# Mutating a nanobody against a PH domain-containing protein

The target, a PH domain-containing protein from Microbacteriaceae: MKNTDEINEWLSELKSERKSLVTKQMVLGNTGAMGALTWVLDTKADDEAVRLKINELEVKRNESMADEMAGVGYGAMIEALKWVLRPQ

The starting nanobody, numbered sequentially rather than by an antibody scheme: EVQLQASGGGLVQAGGSLRLSCAASGRTVSKINVAWFRQAPGKEREFVTAIRGRTGSTSYTDSVKGRFTISRDNAKNTVYLEMNSLKPEDTAVYYCATSPSTGYFAGSKEENYNYWGQGTQVTVSS

A model of the two together, with the target as the first chain:
């Protein structure tokens, strides 16, 4: 898994870029990624907890396939969590 | 601010191969989402492929799947498009582009890519 320093580096970048985002999709993606990364830090999630969260979010994304904006948010959360699972 | 420079286009016979390069400065390619788009004469610009910076996951439009490969070299800060089994229908100006958002990956929606390189011409003869 990625360490706390790597996660905080991306969180800092996500916070910094927020005011430059111009589309709803960019804002939703930014919010989704920040939310997922913050959840990992706040709960001190391990590999299993992150994998279970990805599965939960995949189900929610599939249930909301008609809602493009919900799909963007869930997709960004899932992408961020998949990145967390990658080796340092 | 990011700057992109696309290169490697040329004239090739059908069935041939080319490798395009997208050199980046101002941002590291391991942290940004980079896409290739193409525009044939008289047609709208269309999505070809993308690589997600942090995960390295890729997506491809159906017409290029199995023939094109997107990759990157972090040391050279460069994204590549390896094109094999080229067809006359692949003739276009190829552009690389990136988004200011690191948390969003639109894939095929060009409106979410706002930093664009100059294009490089690919011509595939029959």
């Amino acid at each position: 898994m990625k360490n706390t320093d790597e996660i905080n580096e991306w969180l800092s970048e996500l916070k910094s870029e927020r005011k430059s985002l111009v589309t709803k999709q960019m804002v939703l993606g930014n919010t989704g990624a920040m939310g997922a990364l913050t959840w990992v830090l706040d709960t001190k999630a391990d590999d299993e907890a992150v994998r279970l969260k990805i599965n939960e979010l995949e189900v929610k994304r599939n249930e909301s396939m008609a809602d493009e904006m919900a799909g963007v948010g869930y997709g960004a959360m899932i992408e961020a969590l998949k990145w967390v699972l990658r080796p340092q | 601010e990011v700057q992109l420079q696309a290169s490697g286009g040329g004239l090739v016979q059908a069935g041939g191969s080319l490798r395009l390069s997208c050199a980046a400065s101002g941002r590291t390619v391991s942290k940004i989402n980079v896409a290739w788009f193409r525009q044939a004469p008289g047609k709208e610009r269309e999505f070809v492929t993308a690589i997600r910076g942090r995960t390295g996951s890729t997506s491809y439009t159906d017409s290029v799947k199995g023939r094109f490969t997107i990759s990157r070299d972090n040391a050279k800060n460069t994204v590549y498009l390896e094109m094999n089994s080229l067809k006359p229908e692949d003739t276009a100006v190829y552009y690389c582009a990136t988004s200011p958002s690191t948390g969003y990956f639109a894939g095929s929606k060009e409106e979410n890519y706002n930093y664009w390189g100059q294009g490089t011409q690919v011509t595939v003869s029959s």

The site is mostly helical. It combines acidic target residues (E9, E13, E17, E68, E79) with nonpolar ones (W10, M26, V72, W83), and all three nanobody CDR loops reach it. Every structure here, and every gain, loss or neutral effect, is computed rather than measured.

Each trial mutates the baseline, the best design so far. Mutated positions always belong to the nanobody.

## Trial 1: Y104W and F105Y

In CDR3, Y104 rests against target Q25, M26, G29 and V72, while F105 has no stable contact. The pair is predicted to improve binding and becomes the baseline. W104 lies over target G75, A76 and E79, and Y105 makes no lasting contact. Small helix residues plausibly leave room for a broad indole, though neither mutation is tested alone.

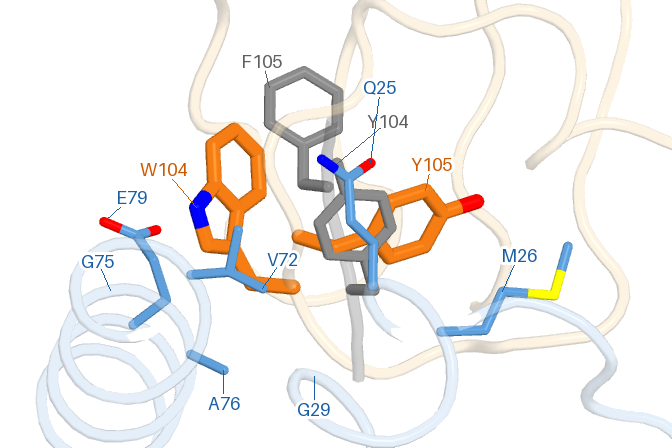
Y104W and F105Y near target M26, V72, G75 and A76, with old side chains gray, new ones orange and target residues blue. Dashes in these pictures mark polar contacts in a single prediction; the text counts only contacts that most of the models share.

## Trial 2: R27N and S99D

R27 in CDR1 grazes target E13, and S99 in CDR3 grazes target M26. The predicted effect is strongly negative. Neither replacement holds a contact, and the nanobody's P100 and N112 each lose one. Making the binder more negative may suit this acidic site poorly.

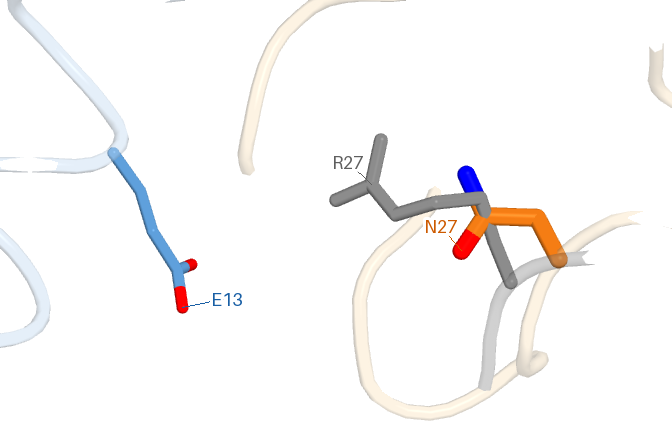
R27N beside target E13.

## Trial 3: S99E and P100L

S99 is only just in reach of target M26, while P100 packs against target L21 and M26. This variant underperforms in silico and is dropped. E99 adds no real contact, and L100 merely brushes target E17 and S20, so lost packing may be responsible.

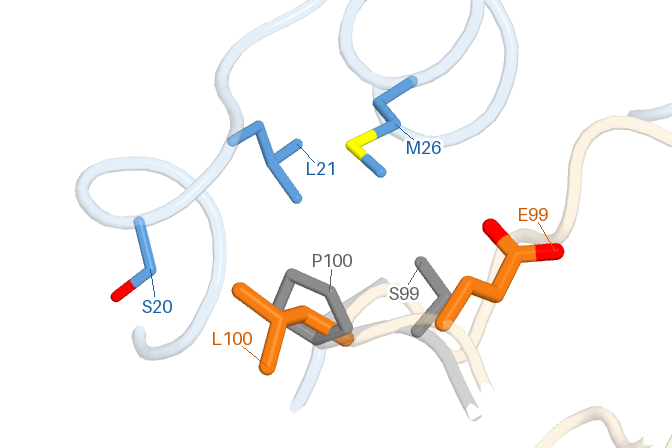
S99E and P100L near target S20, L21 and M26.

## Trial 4: R54L and T55A

In CDR2, R54 lies against target W10 and W83 and forms a salt bridge with E13. T55 hydrogen-bonds to target E79 and, through a backbone bond, R86, while packing against E79 and W83. The mutations are predicted to diminish binding sharply. The model cannot place this variant reliably, so its contacts are unknown, but removing both the charge and the hydroxyl probably dismantles an anchor.

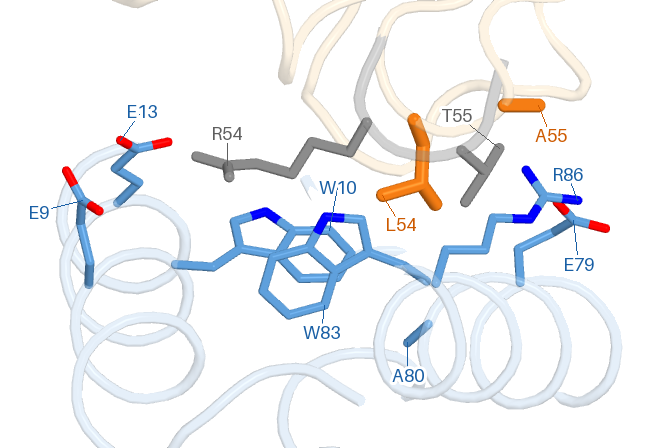
R54L and T55A among target W10, E13, E79, W83 and R86.

## Trial 5: K31R and S57A

K31 in CDR1 pairs with target E9, and S57 in CDR2 hydrogen-bonds to target E79. The combination is computed to be unfavorable. R31 keeps the salt bridge, but A57 cannot replace the hydrogen bond, making it the likelier cause.

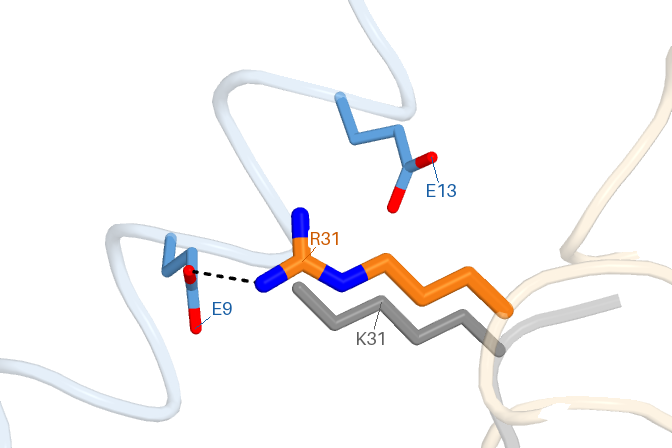
K31R beside target E9 and E13.

## Trial 6: P100V

P100 sits against target L21 and M26. Valine is predicted to boost binding and is carried forward. V100 packs against target S20 and M26. Its compact branched side chain may fit here better than either proline or the longer leucine.

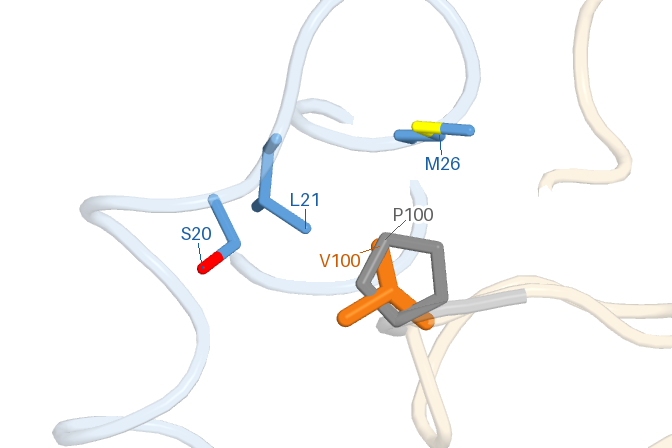
P100V near target S20, L21 and M26.

## Trial 7: N112D

N112 in CDR3 hydrogen-bonds to target T23 and Q25. Aspartate is predicted to impair binding severely. Both bonds disappear, and V100 loses its packing against target M26. Replacing the amide removes a hydrogen-bond donor and adds a charge, which this loop arrangement apparently tolerates poorly.

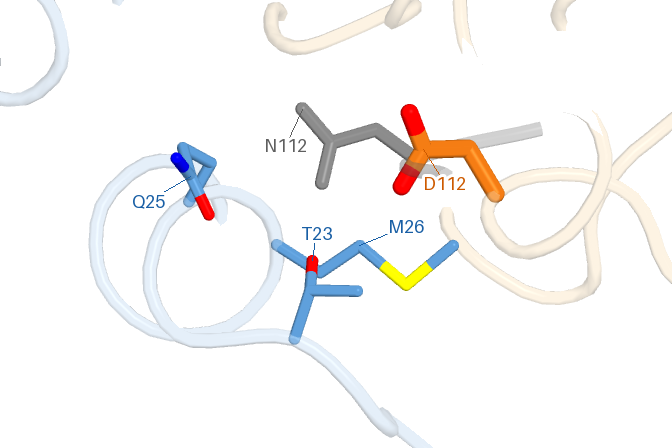
N112D near target T23, Q25 and M26.

## Trial 8: Y105F and A106P

Y105 leans on target G75, while A106 has no consistent contact. The pair outperforms in silico and becomes the baseline, restoring the original F105. That ring only skims target Q25, but P106 packs against target Q25 and V72, and W104 settles over G75, A76 and E79. Proline may both fill space and stiffen CDR3, although its contribution is not isolated.

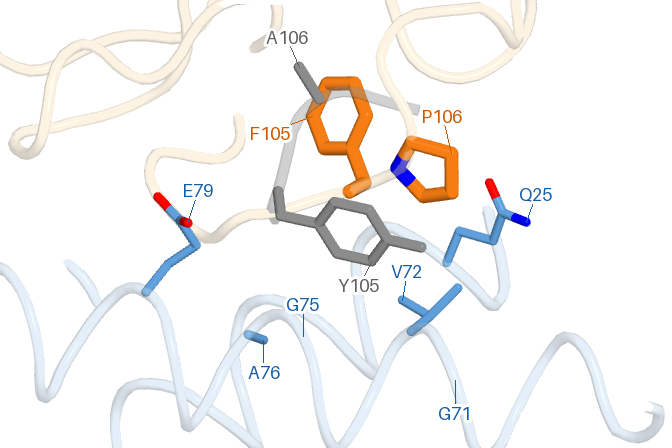
Y105F and A106P near target Q25, V72 and G75.

## Trial 9: K109G and N112D

K109 in CDR3 forms a salt bridge with target E68. N112 bonds to target T23 and Q25 and touches M26. Predicted binding is essentially unchanged, so the baseline stays. G109 loses the bridge, but D112 retains the T23 bond, and the nanobody's G107 gains a backbone bond to target Q25. That rearrangement may explain why aspartate is tolerated in this setting.

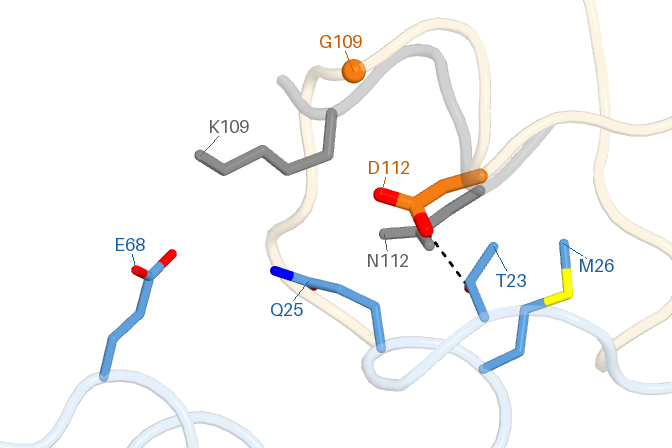
K109G and N112D near target T23, Q25, M26 and E68.

## Trial 10: S101P and E111L

In CDR3, S101 contacts target M26 and E111 rests on target T23. The predicted effect is negative, and the pair is set aside. P101 spreads across target S20, L21 and M26, but L111 makes only glancing contact and N112 slips off M26. These losses, or backbone strain from proline, may outweigh the added packing.

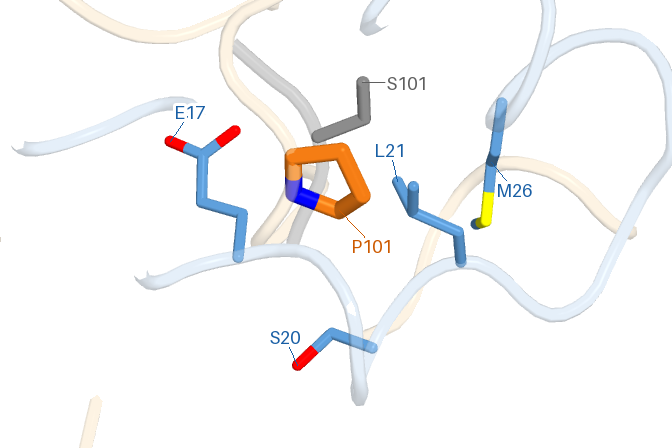
S101P near target E17, S20, L21 and M26.

## Trial 11: K31R and S57N

K31 now bridges target E9 and E13, and S57 bonds to target E79. The computed effect is neutral, and neither mutation is kept. R31 and N57 preserve all these interactions, supporting the idea that the missing hydrogen bond hurt in trial 5.

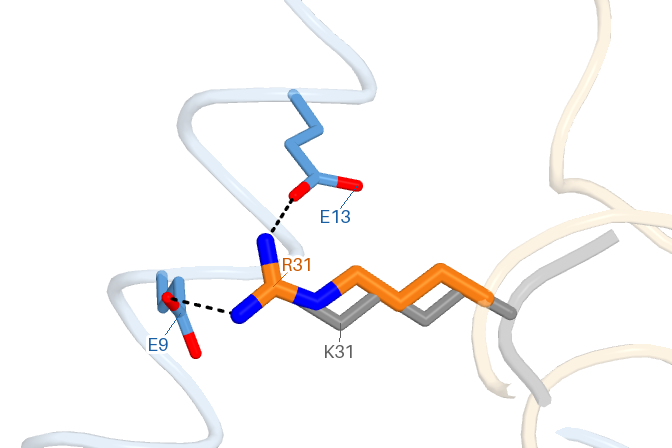
K31R with target E9 and E13.

## Trial 12: T102F

T102 in CDR3 hydrogen-bonds to target W10 and E17. Phenylalanine is computed to be highly unfavorable. F102 makes backbone bonds and packs against target E13 and E17, but it has no hydroxyl, and S101 loses contact with target M26. A bulky nonpolar ring probably fits badly between these carboxylates.

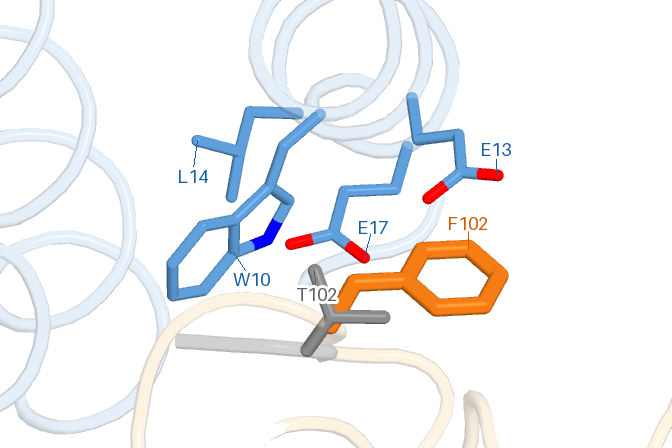
T102F among target W10, E13, L14 and E17.

## Trial 13: G56E

G56 in CDR2 lightly touches target R86. Glutamate leaves predicted binding about level and is not adopted. E56 forms a salt bridge with R86, while N112 loses its packing against target M26. An exposed ion pair may barely repay the cost of shedding water.

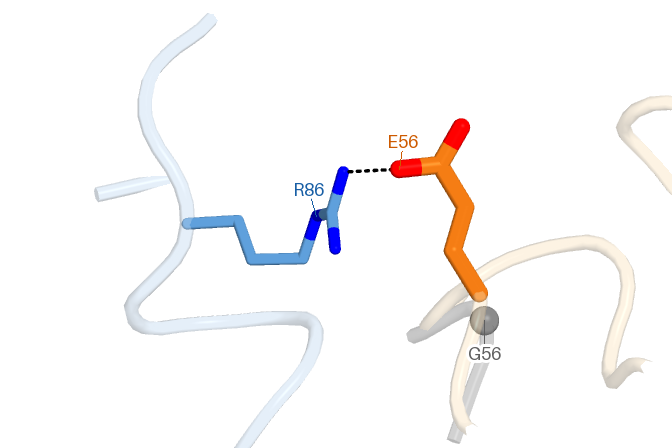
G56E beside target R86.

## Trial 14: N112T

N112 links to target T23 and Q25 and rests against M26. Threonine underperforms in silico and is discarded. T112 packs against M26 but makes neither hydrogen bond, perhaps because it is too short. Farther away, T55 also loses its bond to target E79.

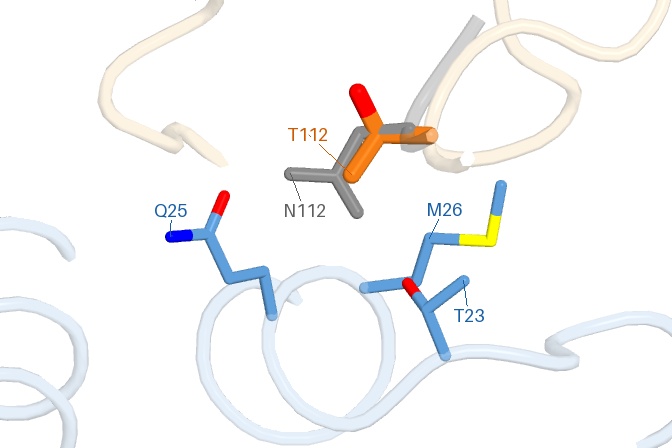
N112T near target T23, Q25 and M26.

## Trial 15: R54Y and W104Y

R54 engages target W10, E13, W83 and R86, while W104 covers target V72, G75, A76 and E79. Together, the mutations are predicted to diminish binding greatly. Y54 still touches both tryptophans but loses the salt bridge and backbone bond, and Y104 shifts back toward target Q25 and M26. T55 also lets go of target E79. Either mutation could contribute, as aromatic packing does not appear to make up for these losses.

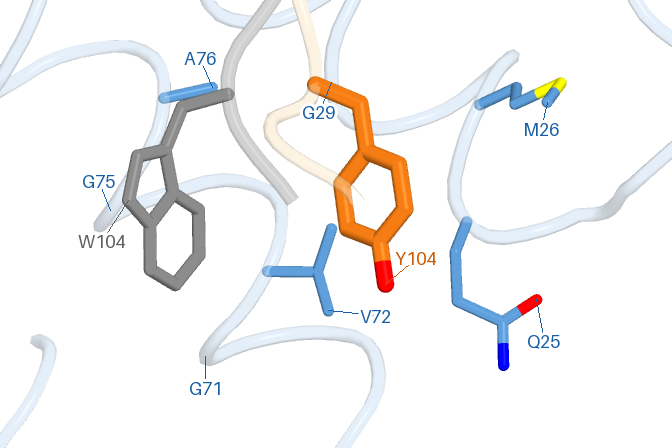
W104Y near target Q25, M26, V72, G75 and A76.

## Trial 16: V100L and W104S

V100 touches target S20, and W104 spans the patch from target V72 to E79. The pair is predicted to impair binding and is not retained. L100 still reaches S20, whereas S104 keeps only A76 and E79. Reduced coverage of the helix is a likely explanation.

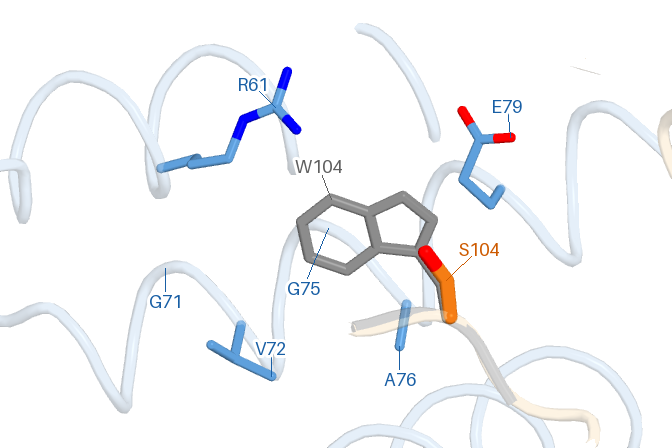
W104S near target V72, G75, A76 and E79.

## Trial 17: K31N and K109N

K31 pairs with target E9 and E13, and K109 with target E68. Predicted binding hardly moves, leaving the baseline in place. N31 only brushes E13, and N109 hydrogen-bonds to target Q25. The lysine salt bridges may contribute little, or the new bond may offset their loss.

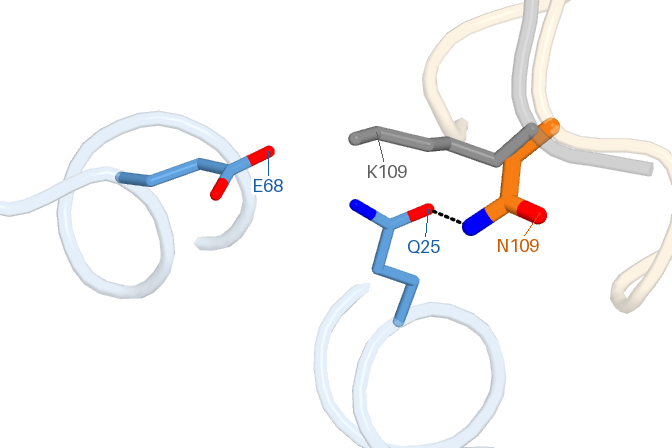
K109N near target Q25 and E68.

## The resulting design

The best design comes from trial 8 and differs from the start by P100V, Y104W and A106P. It is predicted to bind far better than the starting nanobody, with a confidently modelled interface.

Final sequence: EVQLQASGGGLVQAGGSLRLSCAASGRTVSKINVAWFRQAPGKEREFVTAIRGRTGSTSYTDSVKGRFTISRDNAKNTVYLEMNSLKPEDTAVYYCATSVSTGWFPGSKEENYNYWGQGTQVTVSS

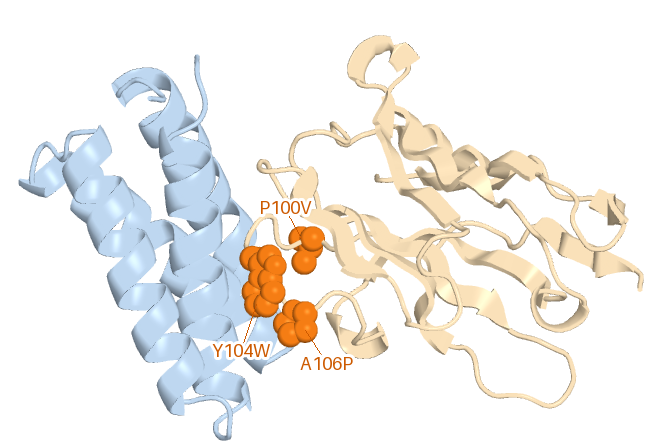
The final complex, with the target pale blue, the nanobody pale orange and side chains that differ from the start as orange spheres.

## What this target wants from a binder

The predictions favor a polar anchor combined with close-fitting CDR3 packing. R54 supplies a long positive side chain that lies against target W10 and W83 and reaches E13. T55 and a small polar residue at 57 bond to target E79, while T102 bonds to target W10 and E17. N112 is preferred beside target T23 and Q25, with aspartate tolerated only in the later baseline alongside K109G.

For packing, the favored set is compact V100 against target S20, broad W104 over target V72, G75 and A76, and P106 against target Q25 and V72. The lysines at 31 and 109 look replaceable, and an extra salt bridge to target R86 brings no predicted gain.

The predictions argue against bulk at 102 and threonine at 112. More tentatively, because these come from paired mutations, they discourage uncharged replacements for R54, alanine at 55 or 57, smaller residues at 104, leucine at 100 and acids at 99.